A single phenylalanine, the only one in its chain, sits on a helical face of the target, a Fis family transcriptional regulator from Mycobacteroides abscessus. Around it, the binding site mixes nonpolar patches with charged side chains.

Target sequence: MNSAESEVAKVKAVINDESAAFTTRVAQASLSTALDVWLKRIARRQVTTTQRARLLRAIERGTAPETMDVQLLHSALLRAAGYDERAAAIAAIEAGATPRDLWTIWGVTPQAVSQRLRSHQRPDTKSATGHKQAAQQRNSSKRAK

The starting minibinder has 63 residues and two helices, the second making most of the contacts: PFISEREFRRAERALERFLRRAGYSPSYIDAFMEAFRIFYRIVKRIYREYRRFLRRRLRRRRR

All structures and all gains or losses in binding are computed predictions, untested by experiment. Each design mutates the best one so far, called the working design, and its mutations are kept only if it does better.

## Design 1: F32K+L54M

F32K+L54M underperforms the starting design in silico by a wide margin. Binder Phe32 originally rests on target Leu73, Ala76 and Leu77, and binder Leu54 on target Ile15. The variant cannot be placed reliably. A charge on the leucine patch is a plausible cause, although methionine may share the blame.

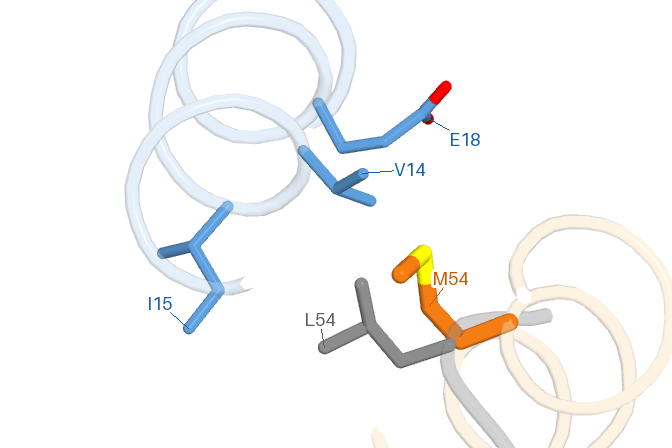
L54M overlaid on the earlier pose, with the old side chain gray, the new one orange and target Val14, Ile15 and Glu18 blue. These views use one predicted model apiece and draw its polar contacts as dashes; the text follows the consensus of the predictions, so the two can differ.

## Design 2: Y24I+F39N+R61S

Y24I+F39N+R61S also underperforms heavily in silico, yielding no dependable pose. Binder Phe39 normally sits among target Val26, Ala29, Ser30, Leu77 and Ala81, a largely nonpolar pocket that probably suits asparagine poorly. Serine also forfeits the salt bridge from binder Arg61 to target Glu7, while the replaced Tyr24 only grazes target Thr104.

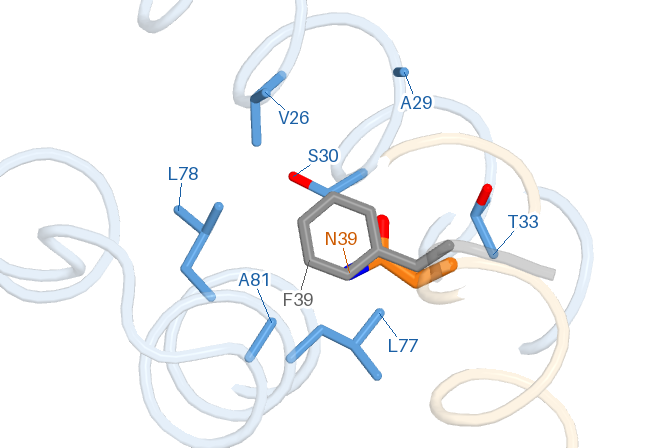
F39N among target Val26, Ala29, Ser30, Leu77 and Ala81.

## Design 3: F39D+E49F

In silico, F39D+E49F greatly underperforms the working design, and its placement is uncertain. Aspartate would bury a charge in the same pocket, and phenylalanine cannot reproduce the salt bridge between binder Glu49 and target Arg25. Either could be costly.

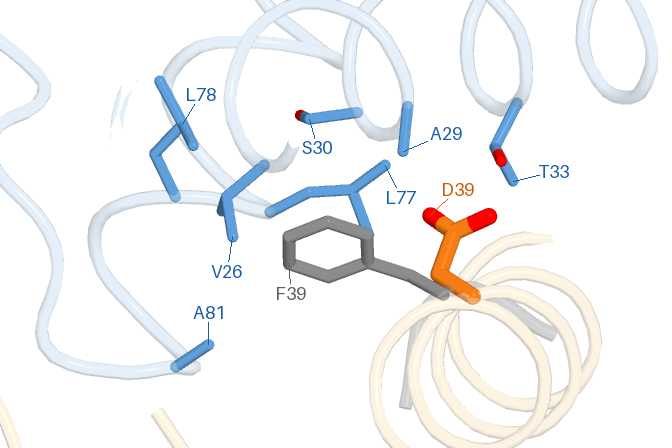
F39D overlaid on the earlier pose, near target Val26, Ser30, Leu77 and Ala81.

## Design 4: R21V+F53R

R21V+F53R outperforms the starting design in silico and becomes the working design. Where binder Phe53 merely lies against target Glu18, arginine adds a salt bridge, and binder Arg57 now pairs with that glutamate too. Charge complementarity is the likely benefit, but binder position 21, though lacking stable target contacts before or after, may contribute.

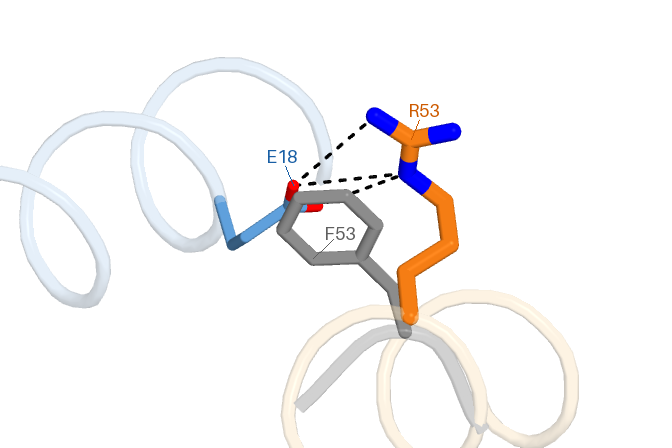
F53R beside target Glu18, with the old binder overlaid on the new pose.

## Design 5: L15R+F32Y+R61K

L15R+F32Y+R61K roughly matches the working design in silico and is set aside. Binder Arg15 gains hydrogen bonds to the backbone of target Ile105 and Trp106, while binder Lys61 loses arginine's link to target Glu7; these effects may cancel. Binder Tyr32 covers target Leu73 and Ala76 as phenylalanine does.

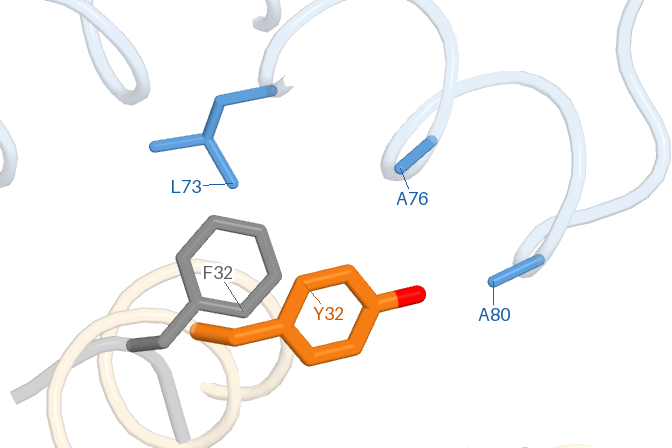
F32Y with target Leu73, Ala76 and Ala80.

## Design 6: S25E+Y28F+A35I

With S25E+Y28F+A35I, the binder underperforms sharply in silico. The contacts do not explain this: binder Phe28 keeps target Ile42 and adds Leu73, binder Ile35 keeps target Val37 and adds Thr33, and binder position 25 stays unengaged. Isoleucine may simply be too bulky for the alanine's place.

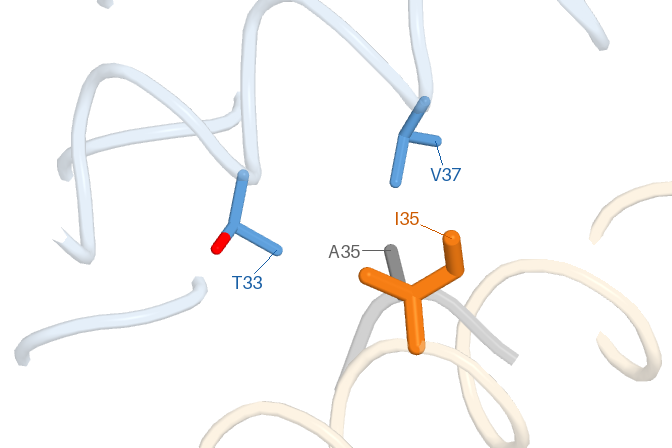
A35I next to target Thr33 and Val37.

## Design 7: F18Y+F36W

F18Y+F36W performs on a par with the working design in silico. Binder Tyr18 hydrogen-bonds to the backbone of target Thr104 and Gly107 but gives up Ile105. Binder Trp36 retains target Leu77 and Ala80 and reaches Ala81. The larger rings appear tolerated, without net benefit.

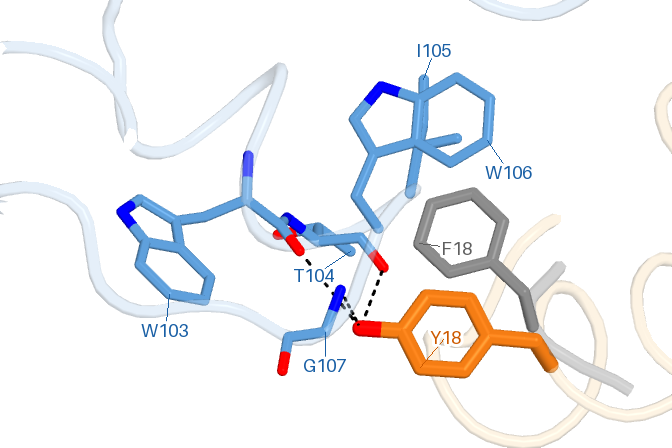
F18Y near target Thr104, Ile105 and Gly107, with the old binder overlaid on the new pose.

## Design 8: P1H+A22Q+I46L

P1H+A22Q+I46L outperforms the working design in silico, so all three mutations carry forward. Binder His1 preserves a backbone hydrogen bond to target Tyr83, and binder Gln22 just brushes target Thr104. Like isoleucine, binder Leu46 meets target Phe22, Arg25 and Val26. Binder Phe18 gains target Gly107, but binder Glu49 loses its salt bridge, leaving no obvious reason for the improvement.

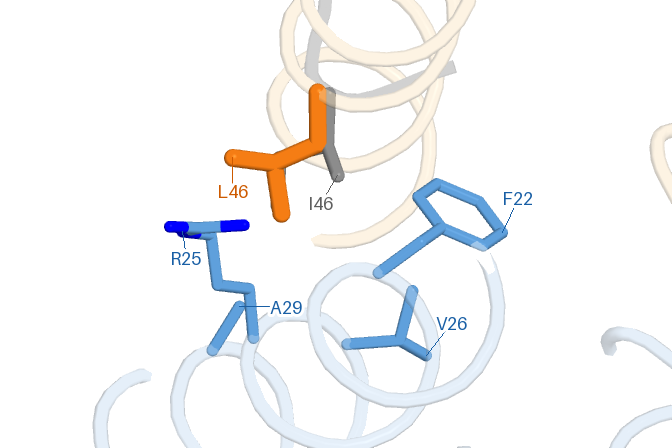
I46L against target Phe22, Arg25, Val26 and Ala29.

## Design 9: Y28K+F32K+L54F

Y28K+F32K+L54F underperforms severely in silico, and no trustworthy complex emerges. Lysines replace the rings covering target Ile42 and the Leu73 patch, probably a poor exchange on nonpolar surfaces. The effect of enlarging binder Leu54, which lies against target Val14, Ile15 and Glu18, cannot be separated out.

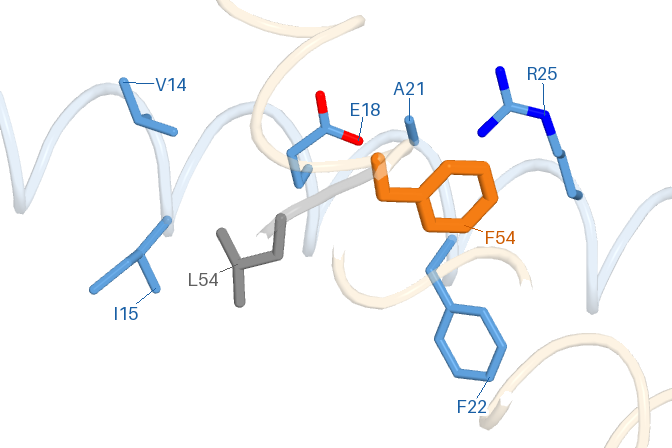
L54F overlaid on the earlier pose, near target Val14, Ile15, Glu18 and Phe22.

## Design 10: A31K+E34D+F36I

The combination A31K+E34D+F36I underperforms by far in silico. Without a reliable pose, only the old contacts offer clues. Binder Ala31 adjoins target Arg41, which could repel lysine. Shortening binder Glu34 may strain its salt bridges to target Lys40 and Arg41, and binder Ile36 lacks the ring that covers target Leu77, Ala80 and Ala81.

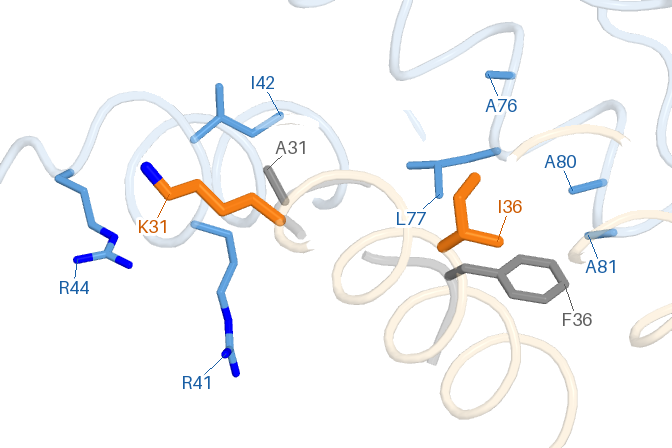
F36I and A31K with target Arg41, Ile42, Leu77, Ala80 and Ala81.

## Design 11: Q22N+A35D+F39Y

Q22N+A35D+F39Y strongly underperforms in silico, despite new polar contacts. Binder Asp35 pairs with target Lys40 and Arg41 but leaves Leu77, and binder Glu34 loses its bridge to that lysine. Binder Tyr39 hydrogen-bonds to target Ser30 and the Leu77 backbone while losing Val26, Ala29 and Leu78. Binder Asn22 makes no lasting contact. The new bonds apparently fail to repay the lost nonpolar packing.

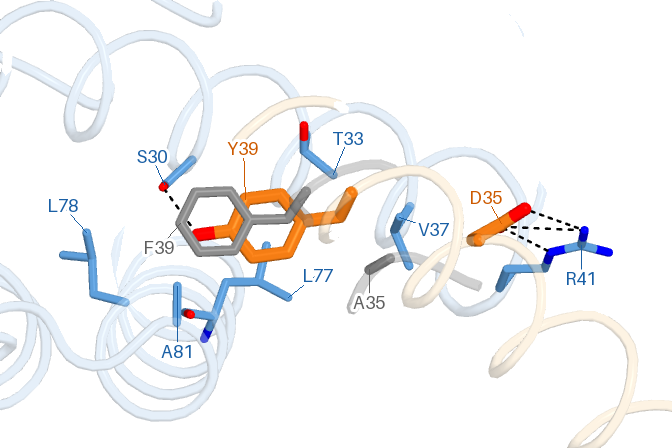
F39Y and A35D with target Ser30, Val37, Arg41 and Leu77.

## Design 12: F2Y+F18M

F2Y+F18M comes out about level in silico. Either ring at binder position 2 only skims target Tyr83, and binder Met18 keeps target Thr104 but loses Gly107. Elsewhere, new packing on target Ala80 and Ala81 may offset losses that include the hydrogen bond from binder Tyr24 to target Thr104.

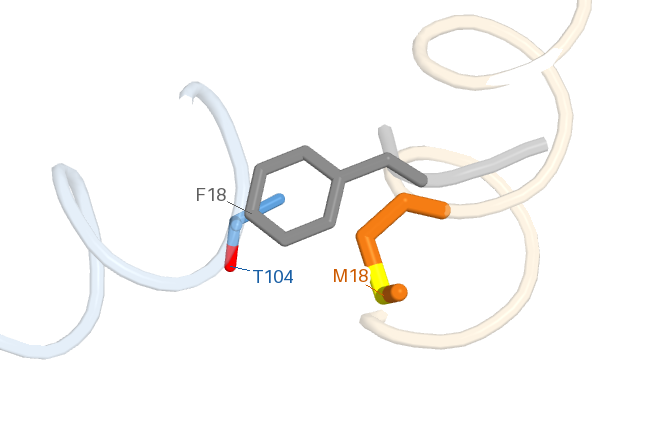
F18M beside target Thr104, with the old binder overlaid on the new pose.

## Design 13: F32K+I42V

F32K+I42V underperforms the working design in silico. Binder Lys32 still touches target Leu73 and reaches Ile105, but abandons Ala76 and Leu77. Binder position 42 makes only marginal contact with either side chain, so the charge on the nonpolar patch is the likelier cause.

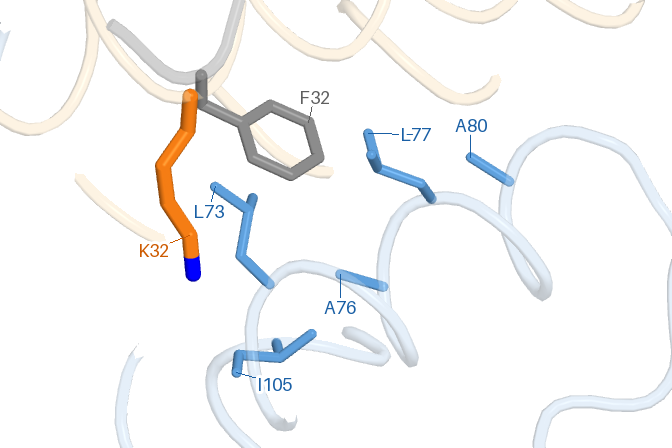
F32K among target Leu73, Ala76, Leu77 and Ile105.

## Design 14: I38V+L46P

In silico, I38V+L46P underperforms drastically. Binder Val38 maintains the contact with target Thr33, whereas binder Pro46 loses target Phe22 and Val26, keeping only Arg25. Proline cannot donate a backbone hydrogen bond and probably disturbs the main binding helix.

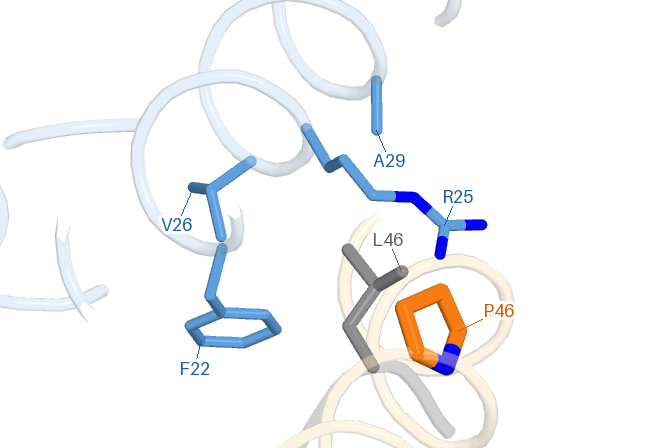
L46P facing target Phe22, Arg25, Val26 and Ala29.

## Design 15: Y24F+L46I

Y24F+L46I essentially ties with the working design in silico. Binder Phe24 loses tyrosine's hydrogen bond to target Thr104 but lies against both Thr104 and Ile105. Binder Ile46 lets go of target Val26, while binder Glu49 regains its bridge to target Arg25. The exchanges seem to balance.

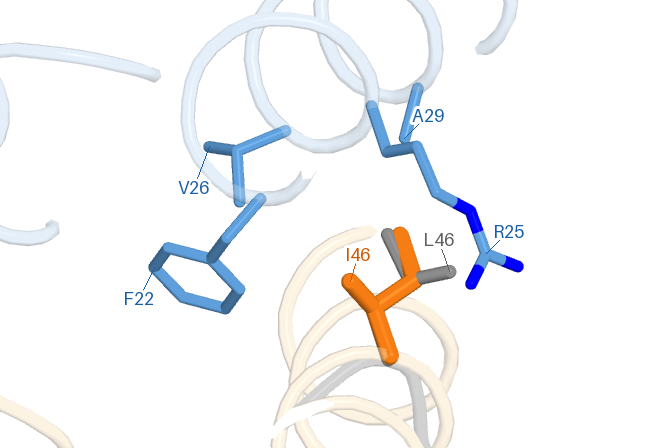
L46I with target Phe22, Arg25, Val26 and Ala29.

## Design 16: F18M+L46M

F18M+L46M leaves performance in silico about unchanged. Binder Met46 preserves leucine's contacts with target Phe22, Arg25 and Val26, suggesting that several aliphatic shapes fit here. Binder Met18 again holds target Thr104 without Gly107.

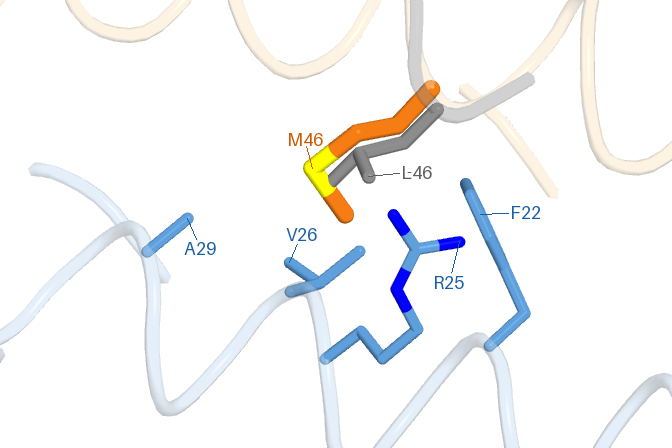
L46M beside target Phe22, Arg25, Val26 and Ala29.

## Design 17: Y24F+F32V

Y24F+F32V outperforms the working design in silico and replaces it. Binder Phe24 stays on target Thr104 without the hydrogen bond, binder Val32 retains only Leu73 of its target patch, and binder His1 gains target Gly82. These contacts do not account for the gain. The tie in design 15 hints that valine matters, but L46I confounds that comparison.

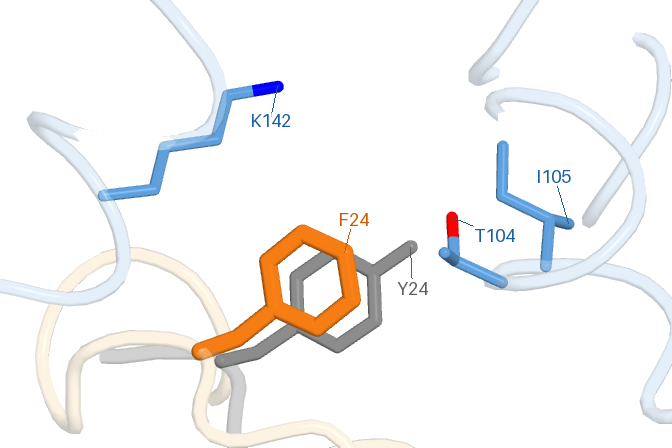
Y24F near target Thr104, Ile105 and Lys142.

## Design 18: F36W+L54G

F36W+L54G underperforms the new working design in silico. Binder Trp36 keeps target Leu77, Ala80 and Ala81, although binder Phe39 loses target Ala81 and Tyr83. Binder Gly54 surrenders target Val14 and Ile15 and scarcely reaches Glu18. Since tryptophan appears tolerated in design 7, suspicion falls on glycine, which also tends to destabilize helices.

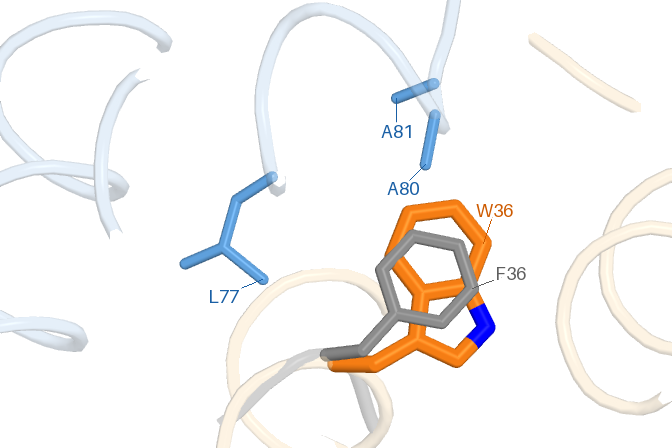
F36W against target Leu77, Ala80 and Ala81.

## Design 19: Y28I+I42T+R61I

Y28I+I42T+R61I is comparable to the working design in silico and is not kept. Binder Ile61 trades arginine's salt bridge, and its unfavorable closeness to target Lys10, for packing on target Glu7, Lys10, Val11 and Val14, perhaps an even exchange. Binder Ile28 still covers target Ile42, and binder Thr42 remains peripheral.

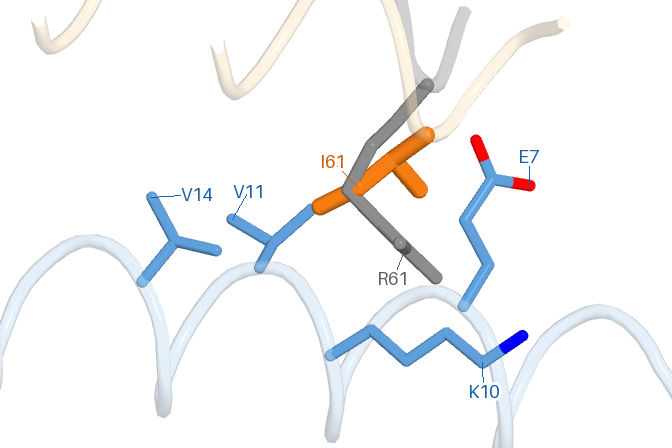
R61I with target Glu7, Lys10, Val11 and Val14.

## The resulting binder

Design 17 is the best overall, carrying P1H+R21V+A22Q+Y24F+F32V+I46L+F53R. It far outperforms the starting design in silico, and its interface is predicted with confidence.

Final sequence: HFISEREFRRAERALERFLRVQGFSPSYIDAVMEAFRIFYRIVKRLYREYRRRLRRRLRRRRR

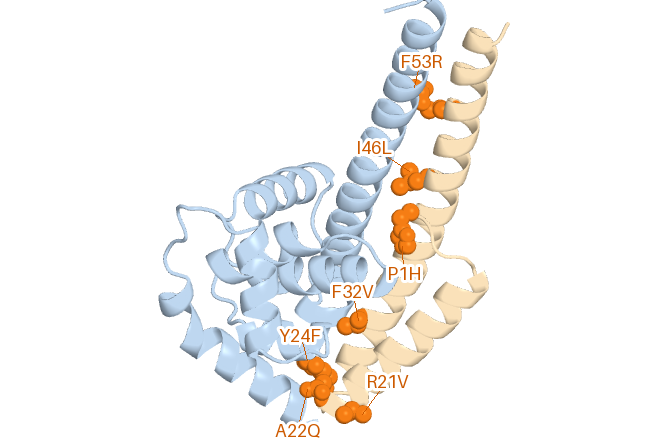
The final complex, with the target pale blue, the binder pale orange and side chains that differ from the start as orange spheres.

The predictions favor an unbroken helix with a nonpolar center. Binder Phe39 fills the pocket between target Val26 and Leu77, an aromatic ring at binder position 36 covers target Ala80 and Ala81, and leucine, isoleucine or methionine at binder position 46 meets target Phe22. Binder positions 28 and 32 suit uncharged, hydrophobic side chains that need not be aromatic. Alanine remains the best-supported choice at binder positions 31 and 35, as does leucine at 54.

Charge is favored where it meets an opposite charge without displacing this core: binder Glu34 by target Lys40 and Arg41, and binder Arg53 and Arg57 by target Glu18. Binder positions 18 and 61 appear more permissive. Although mutations tested together leave individual effects uncertain, the predictions argue against giving the binder lysine at 32, bulk or charge at 35, polar groups at 39, proline at 46 or glycine at 54.